The target was large ribosomal subunit protein uL24: MVRVISSQPRKQRKARYNAPHHMRGSLLHAALSKELQGKYKRRSIRVIKGDTVKVLRGDHAGTEGLVDYVITRDARIVVDGVSVKKADGTEVPRPVDPSNVMITDLNLEDKRREQKLSGE

The starting binder was a nanobody, numbered sequentially along its chain: EVQLVESGGGVVQPGGSLRLSCAASGFTYIIHRMYWYRQAAGIERELIASISFDGYIYYVDSVKGRFTISRDNSENTMYLQMNSLRAEDTGLYYCTAQELSESDDGGFTLRRYWGQGTLVTVSS

Modelled complex:
Amino acid sequence: MVRVISSQPRKQRKARYNAPHHMRGSLLHAALSKELQGKYKRRSIRVIKGDTVKVLRGDHAGTEGLVDYVITRDARIVVDGVSVKKADGTEVPRPVDPSNVMITDLNLEDKRREQKLSGE
Amino acid sequence: EVQLVESGGGVVQPGGSLRLSCAASGFTYIIHRMYWYRQAAGIERELIASISFDGYIYYVDSVKGRFTISRDNSENTMYLQMNSLRAEDTGLYYCTAQELSESDDGGFTLRRYWGQGTLVTVSS
């Protein structure tokens, strides 16, 4: 099924998707590369839009790309290059589980994230 | 249909610079991401850089620090500034773009387009 990727938060149905209040935030964590683990002294972090990841498992294993979207409800991410081609030549994004990717480059645009990484 | 027109290729000496352009036209939806690929003789086409509509950038390691990708969303034009060129940068440089379109069921699909390529020759 194609997931809706919206440039506008017009989907007022998100109340049905706010059930995950139990704060098991590790569902959106992805492992850091060994280089990044050594640099930041942590094994994983919550993946965000703009991170670069490499797919480790599945049909798209070996693909490296930017994270285009994070689907919090499904604990999935949309990675550039991870899609299924339809017969009419269009592509449908195939969201992946963050447990199946490795972060190879971090989006440090948000200073709060950068401070958290530096402070542990 | 989306059309991509590359320009700016040419012959330069090592250490020189070139600036490539790729102008996109004919799209119906947002051009979600634009890419530069390079193909040297006898080698498979390789991705070297990409830039999203929101400005997120990827570079392959071999060009980091030497190449700068940018885009002008109002003109749907992407640029690649290539500095400190080396002989191994010689090749045909292709622009590609992904258009994000709505499917009939309210989802989104991606359609990829390719340019014709512009030749870059770095002669030793």
């Amino acid at each position: 099924m194609v997931r809706v990727i919206s440039s506008q938060p017009r989907k007022q149905r998100k109340a049905r998707y706010n059930a995950p209040h139990h704060m098991r935030g590790s569902l959106l964590h992805a492992a850091l590369s060994k280089e990044l683990q050594g640099k930041y002294k942590r094994r994983s972090i919550r993946v965000i839009k703009g991170d670069t990841v490499k797919v480790l498992r599945g049909d798209h294993a070996g693909t490296e790309g930017l994270v285009d979207y994070v689907i919090t409800r499904d604990a999935r991410i949309v990675v550039d290059g991870v899609s299924v081609k339809k017969a009419d030549g269009t592509e449908v994004p195939r969201p992946v589980d963050p447990s199946n990717v490795m972060i190879t480059d971090l989006n440090l645009e948000d200073k709060r994230r950068e401070q958290k990484l530096s402070g542990e | 249909e989306v059309q991509l027109v590359e320009s700016g290729g040419g012959v330069v000496q090592p250490g020189g610079s070139l600036r490539l352009s790729c102008a996109a036209s004919g799209f119906t939806y947002i051009i979600h991401r634009m890419y530069w690929y390079r193909q040297a003789a006898g080698i498979e086409r390789e991705l070297i850089a990409s830039i999203s509509f929101d400005g997120y950038i990827y570079y392959v390691d071999s060009v980091k620090g030497r190449f700068t990708i940018s885009r002008d969303n109002s003109e749907n034009t992407m640029y690649l500034q290539m500095n400190s060129l080396r002989a191994e940068d010689t090749g045909l440089y292709y622009c590609t773009a992904q258009e994000l379109s709505e499917s009939d069921d309210g989802g989104f699909t991606l359609r990829r387009y390719w340019g014709q390529g512009t030749l870059v020759t770095v002669s030793s």

All structures and effects on binding described here were computed, and none was measured.

## Design 1: Y29→N and I57→T

The binder first received Y29→N in CDR1 and I57→T in CDR2. Y29 had no consistent contact with the target, and I57 only grazed target L66. The design scored above the start and became the incumbent, the best design so far and the base for further mutations. N29 still lacked a steady partner and T57 still grazed L66, so the contacts did not explain the gain.

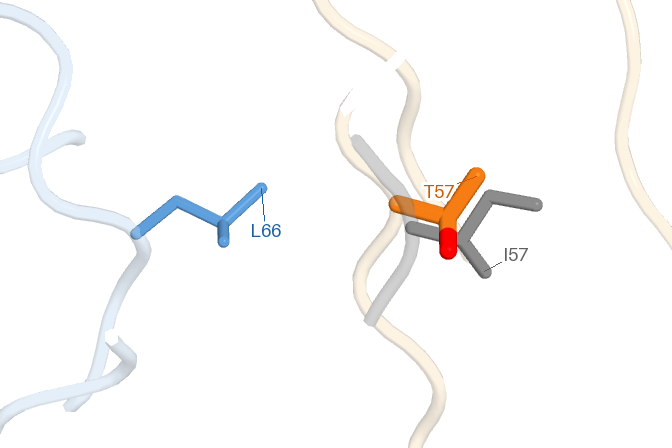
I57→T beside target L66, with the old side chain in gray, the new one in orange and the target in blue. Dashes in these pictures mark polar contacts in a single prediction; the text goes by what most predictions agree on, which may be fewer bonds.

## Design 2: Y58→N

Y58→N replaced a CDR2 tyrosine that rested against target strand residues T52 and L66. Predicted binding was greatly reduced, and the incumbent stayed. The variant could not be placed reliably on the target. A small, polar asparagine probably could not cover the surface that the aromatic ring had buried.

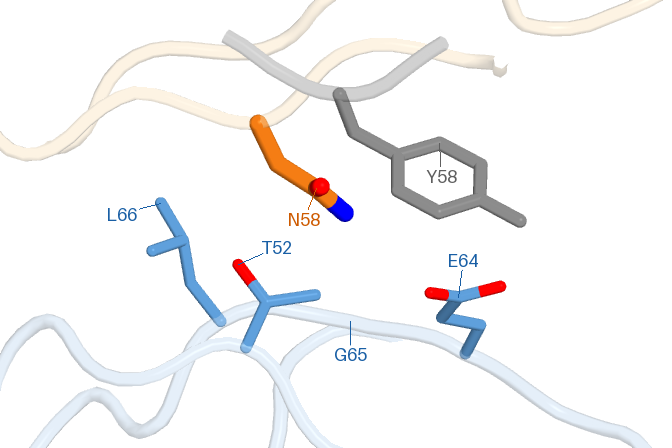
Y58→N with target T52, E64, G65 and L66.

## Design 3: D54→K

In CDR2, D54→K reversed the charge of an aspartate that formed a salt bridge with K49, in a target loop. The mutation was predicted to destabilize the complex severely and was dropped. No dependable pose emerged, but the likely cause was that an attraction had become a repulsion between two lysines.

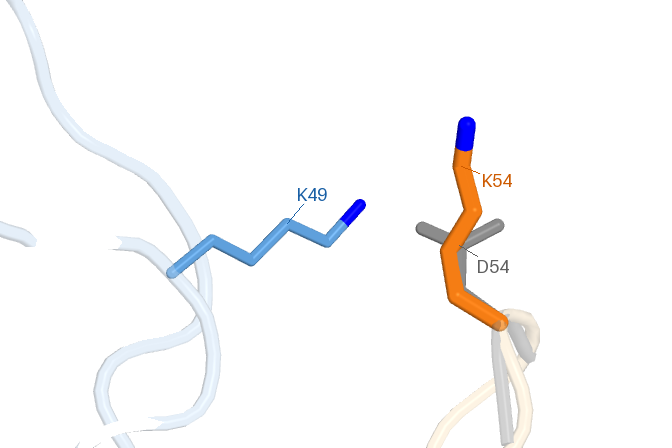
D54→K near target K49, with the variant overlaid on the incumbent's pose.

## Design 4: I30→E

I30→E put an acid in place of a CDR1 isoleucine that had no lasting target contact. This was a better predicted binder, and it took over as incumbent. E30 found no steady partner either, while binder H32 lost its packing against target D68, and binder Y56 its packing against target E109. Those changes left the improvement unexplained.

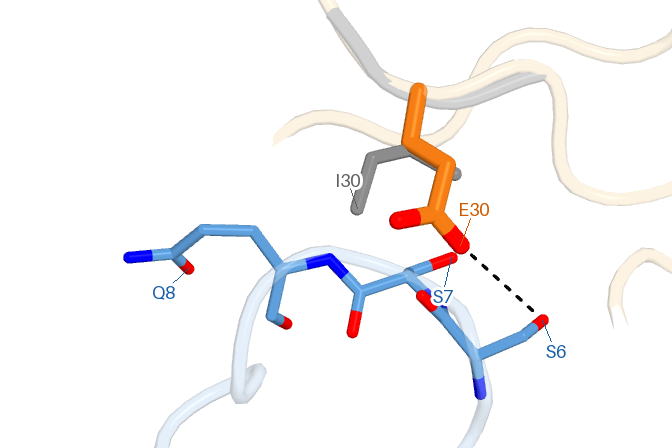
I30→E with target S6, S7 and Q8, the previous binder overlaid on the new pose.

## Design 5: F108→I

In CDR3, F108→I replaced a phenylalanine that only brushed target E91, V92 and P93. The mutation was predicted to boost binding and was kept. I108 settled against target Y69 and P93, and binder L110 also gained packing against P93. The smaller, branched side chain may have fitted this patch more closely than the ring while remaining hydrophobic.

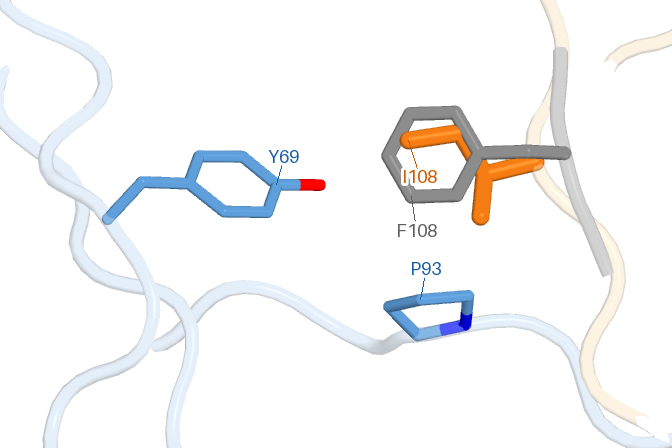
F108→I with target Y69 and P93.

## Design 6: Y35→N and I108→V

Y35→N changed a CDR1 tyrosine that lay against target D80 and hydrogen-bonded to it, while I108→V shortened the side chain touching target Y69 and P93. The design scored far below the incumbent and was discarded. Its placement was uncertain. Asparagine may have been too short to reach D80, and valine may have packed less fully, but the two effects could not be separated.

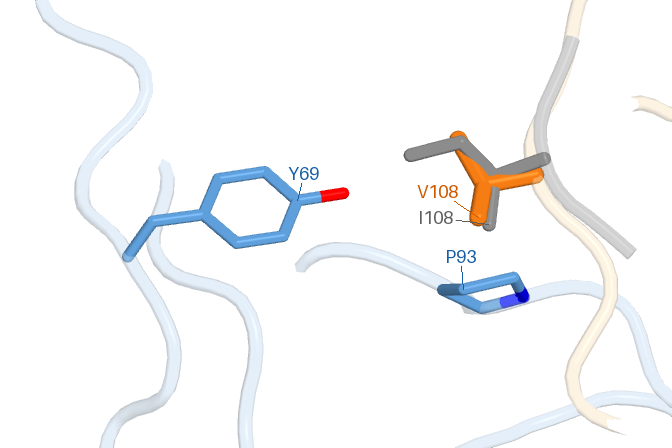
I108→V near target Y69 and P93, with the variant superimposed on the incumbent's pose.

## Design 7: D54→E and L110→A

D54→E lengthened the acid paired with target K49. L110→A trimmed a CDR3 leucine that packed against target E91 and P93 and shared a backbone hydrogen bond with E91. Together they were predicted to diminish binding sharply, and neither was kept.

E54 retained the salt bridge and A110 the backbone bond, but the leucine's packing vanished, the binder shifted, and its R112 formed a salt bridge with target E91. Lost hydrophobic contact was a plausible cause, although the longer acid could also have displaced the binder.

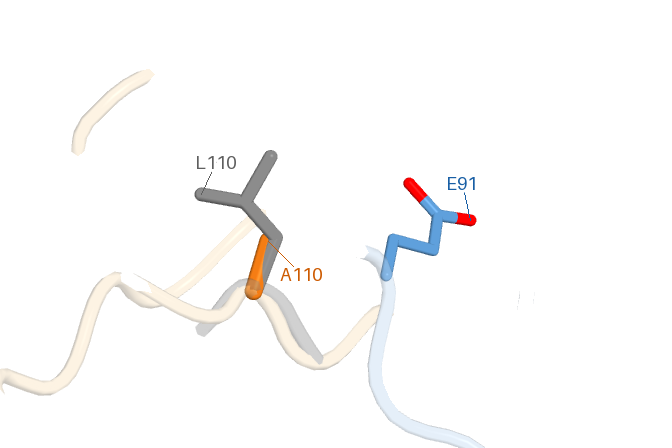
L110→A beside target E91, with the previous binder overlaid on the new pose.

## Design 8: R33→Y and R111→K

R33→Y replaced a CDR1 arginine that packed against target L66 and D80 and formed salt bridges with D68 and D80. R111→K changed a CDR3 arginine resting on target T90. Predicted binding was improved, and both mutations entered the incumbent.

Y33 lay across target L66, D68 and D80, while K111 scarcely reached T90. Surface salt bridges often yield little because charged groups must shed water to pair, so a broad ring may have served better. Neither mutation was tested alone, however.

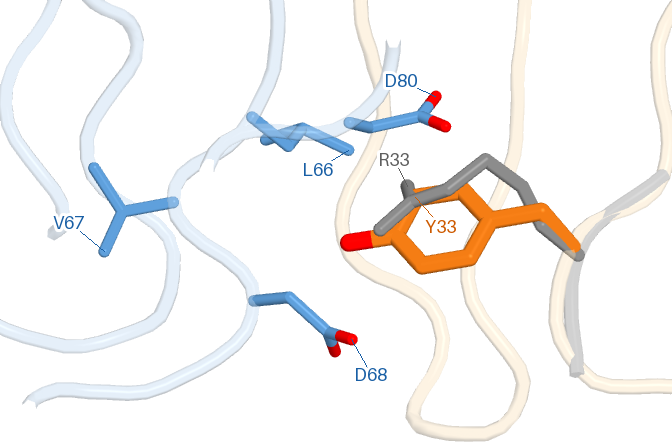
R33→Y with target L66, V67, D68 and D80, the previous binder superimposed on the new pose.

## Design 9: T57→I

T57→I restored the original residue at a CDR2 position where threonine only skimmed target L66. The result was a far poorer predicted binder, so T57 stayed. No reliable pose was found, and so faint a contact could not explain the loss. Threonine might have supported the shape of CDR2, and the reversal suggested that it had contributed to the gain in design 1.

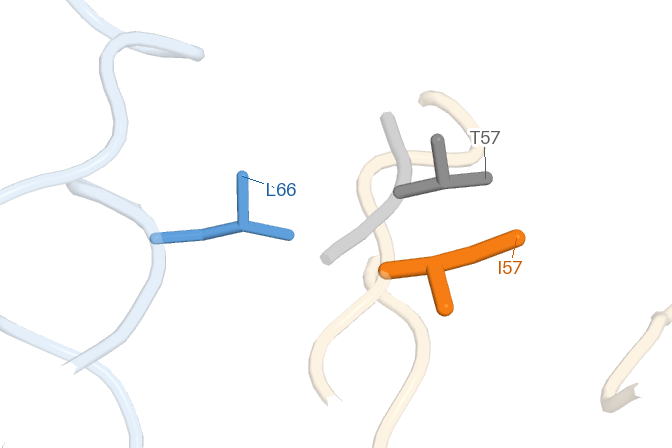
T57→I beside target L66.

## Design 10: D54→W and L110→H

D54→W replaced the salt-bridge partner of target K49, and L110→H replaced the leucine lying against target E91 and P93. The pair was predicted to destabilize the complex strongly, leaving the incumbent in place. The variant had no well-defined position on the target. Tryptophan offered no negative charge and histidine was more polar than leucine, so either or both could have been responsible.

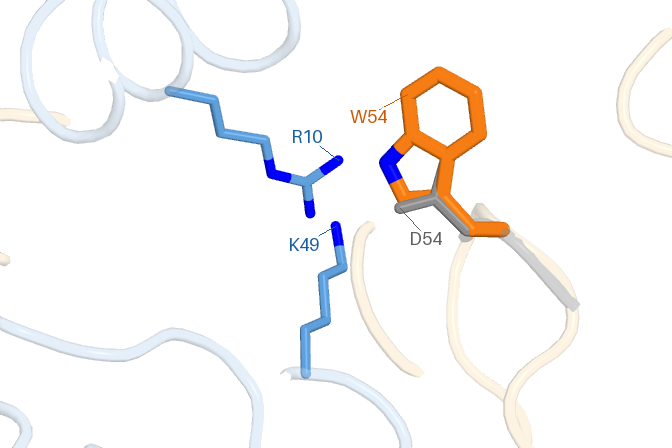
D54→W near target R10 and K49, with the variant overlaid on the incumbent's pose.

## Design 11: Y35→R and S50→G

Y35→R exchanged the tyrosine hydrogen-bonded to target D80 for a positive residue. S50→G removed a CDR2 side chain that lightly touched target L66 and D80. Predicted binding was heavily reduced, and both mutations were dropped.

The binder could not be positioned with confidence. Arginine can pair with aspartate, but it may have lacked the shape needed here, and glycine may have loosened CDR2. As in design 6, the second mutation obscured the cost of losing Y35.

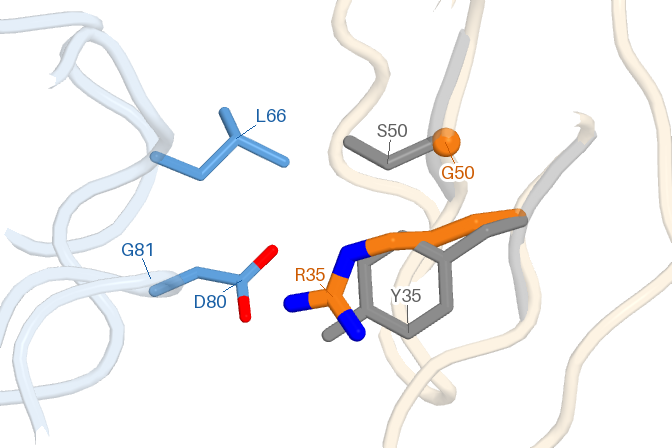
Y35→R and S50→G near target L66, D80 and G81, with the variant set on the incumbent's pose.

## Design 12: Q98→R

Q98→R added a positive charge in CDR3, where glutamine made only glancing contact with target D80. Predicted binding was essentially unchanged, and the incumbent was retained. R98 formed salt bridges with target D80 and E91, but binder L110 lost its packing against target P93. That loss, along with the cost of drawing charges out of water, may have cancelled the benefit.

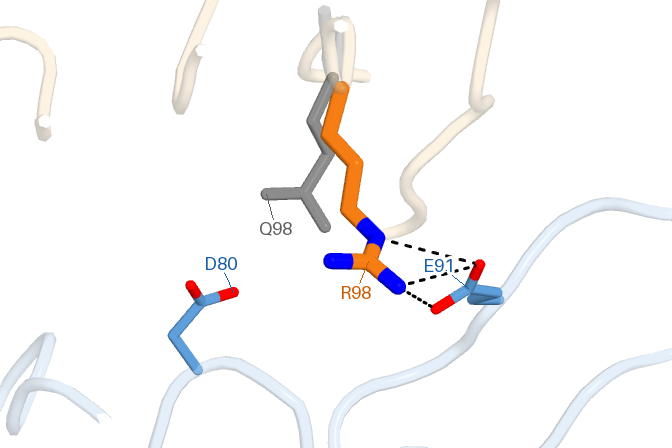
Q98→R with target D80 and E91.

## Design 13: Y33→R and T109→F

Y33→R returned arginine to the position covering target L66, D68 and D80. T109→F enlarged a CDR3 residue that grazed target E91 and V92. This design scored well below the incumbent, and the large drop ruled it out.

R33 regained its salt bridges with D68 and D80, and F109 packed against V92. However, binder H32 lost its packing on target D68, and binder Y56 lost its hydrogen bond and packing with target N107. The result fitted a preference for tyrosine at position 33, although F109 could also have disturbed the interface.

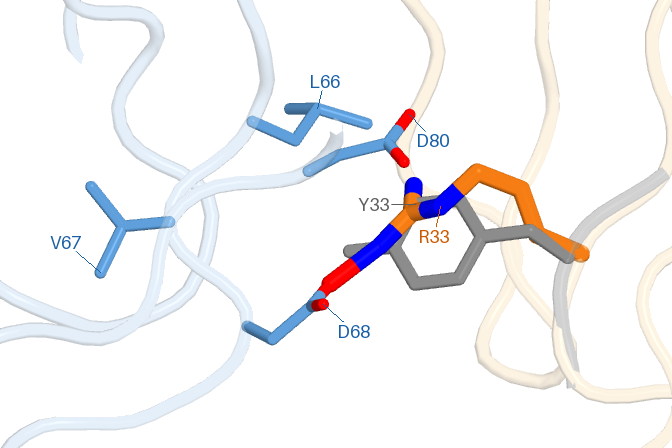
Y33→R with target L66, V67, D68 and D80.

## Design 14: Y56→A

Y56→A cut back a CDR2 tyrosine that touched target K49, G50, L66, N107 and E109 and hydrogen-bonded to N107 and E109. The mutation was predicted to diminish binding greatly and was rejected. A56 reached only L66, and the binder moved on the target. The ring and its hydroxyl had probably anchored CDR2 by spanning the target's strands and neighboring loops.

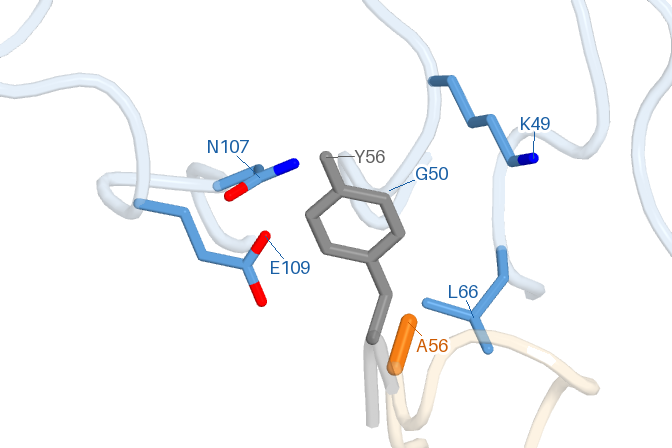
Y56→A with target K49, G50, L66, N107 and E109.

## Design 15: H32→N and Y33→F

H32→N replaced a CDR1 histidine that packed against target D68 and hydrogen-bonded to it. Y33→F removed the hydroxyl from the ring over target L66, D68 and D80. The combination gave a much poorer predicted binder, and the incumbent stood. No trustworthy pose was obtained. Asparagine may have missed D68, or phenylalanine may have suited the acidic surroundings less well than tyrosine.

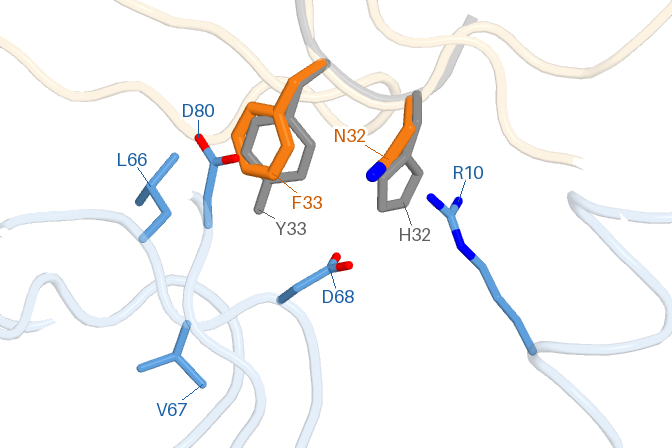
H32→N and Y33→F near target R10, L66, V67, D68 and D80, with the variant overlaid on the incumbent's pose.

## The overall best and the target's preferences

Design 8 was the best overall, scoring far above the start with a confidently predicted interface. It carried Y29→N, I30→E, R33→Y, I57→T, F108→I and R111→K.

Its sequence was: EVQLVESGGGVVQPGGSLRLSCAASGFTNEIHYMYWYRQAAGIERELIASISFDGYTYYVDSVKGRFTISRDNSENTMYLQMNSLRAEDTGLYYCTAQELSESDDGGITLKRYWGQGTLVTVSS

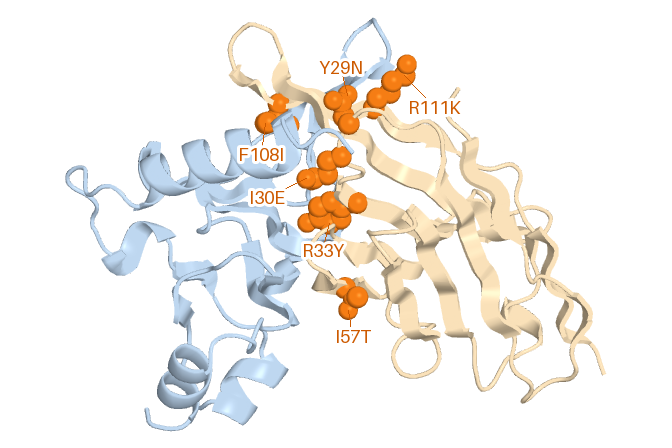
The whole final complex, with the target in pale blue, the binder in pale orange and the side chains that differ from the start as orange spheres.

The predictions favored a binder that covered the target's strands around L66 with tyrosines. Single mutations gave the clearest support to binder Y56 and Y58, to a negative charge at position 54 facing target K49, and to threonine over isoleucine at 57. In CDR1, the favored arrangement had H32 and Y35 hydrogen-bonding to target D68 and D80, respectively, with Y33 lying over both, although that evidence came from paired mutations. In CDR3, the predictions favored aliphatic I108 and L110 against target P93, with the backbone of L110 bonded to target E91. Away from steady contact, they preferred glutamate to isoleucine at binder position 30.

The predictions argued against shrinking the interface tyrosines, placing a positive charge opposite target K49 and, less certainly, giving up the leucine at binder position 110. Extra salt bridges to the target's acids were no sure route to improvement, since no design that gained them was a better predicted binder.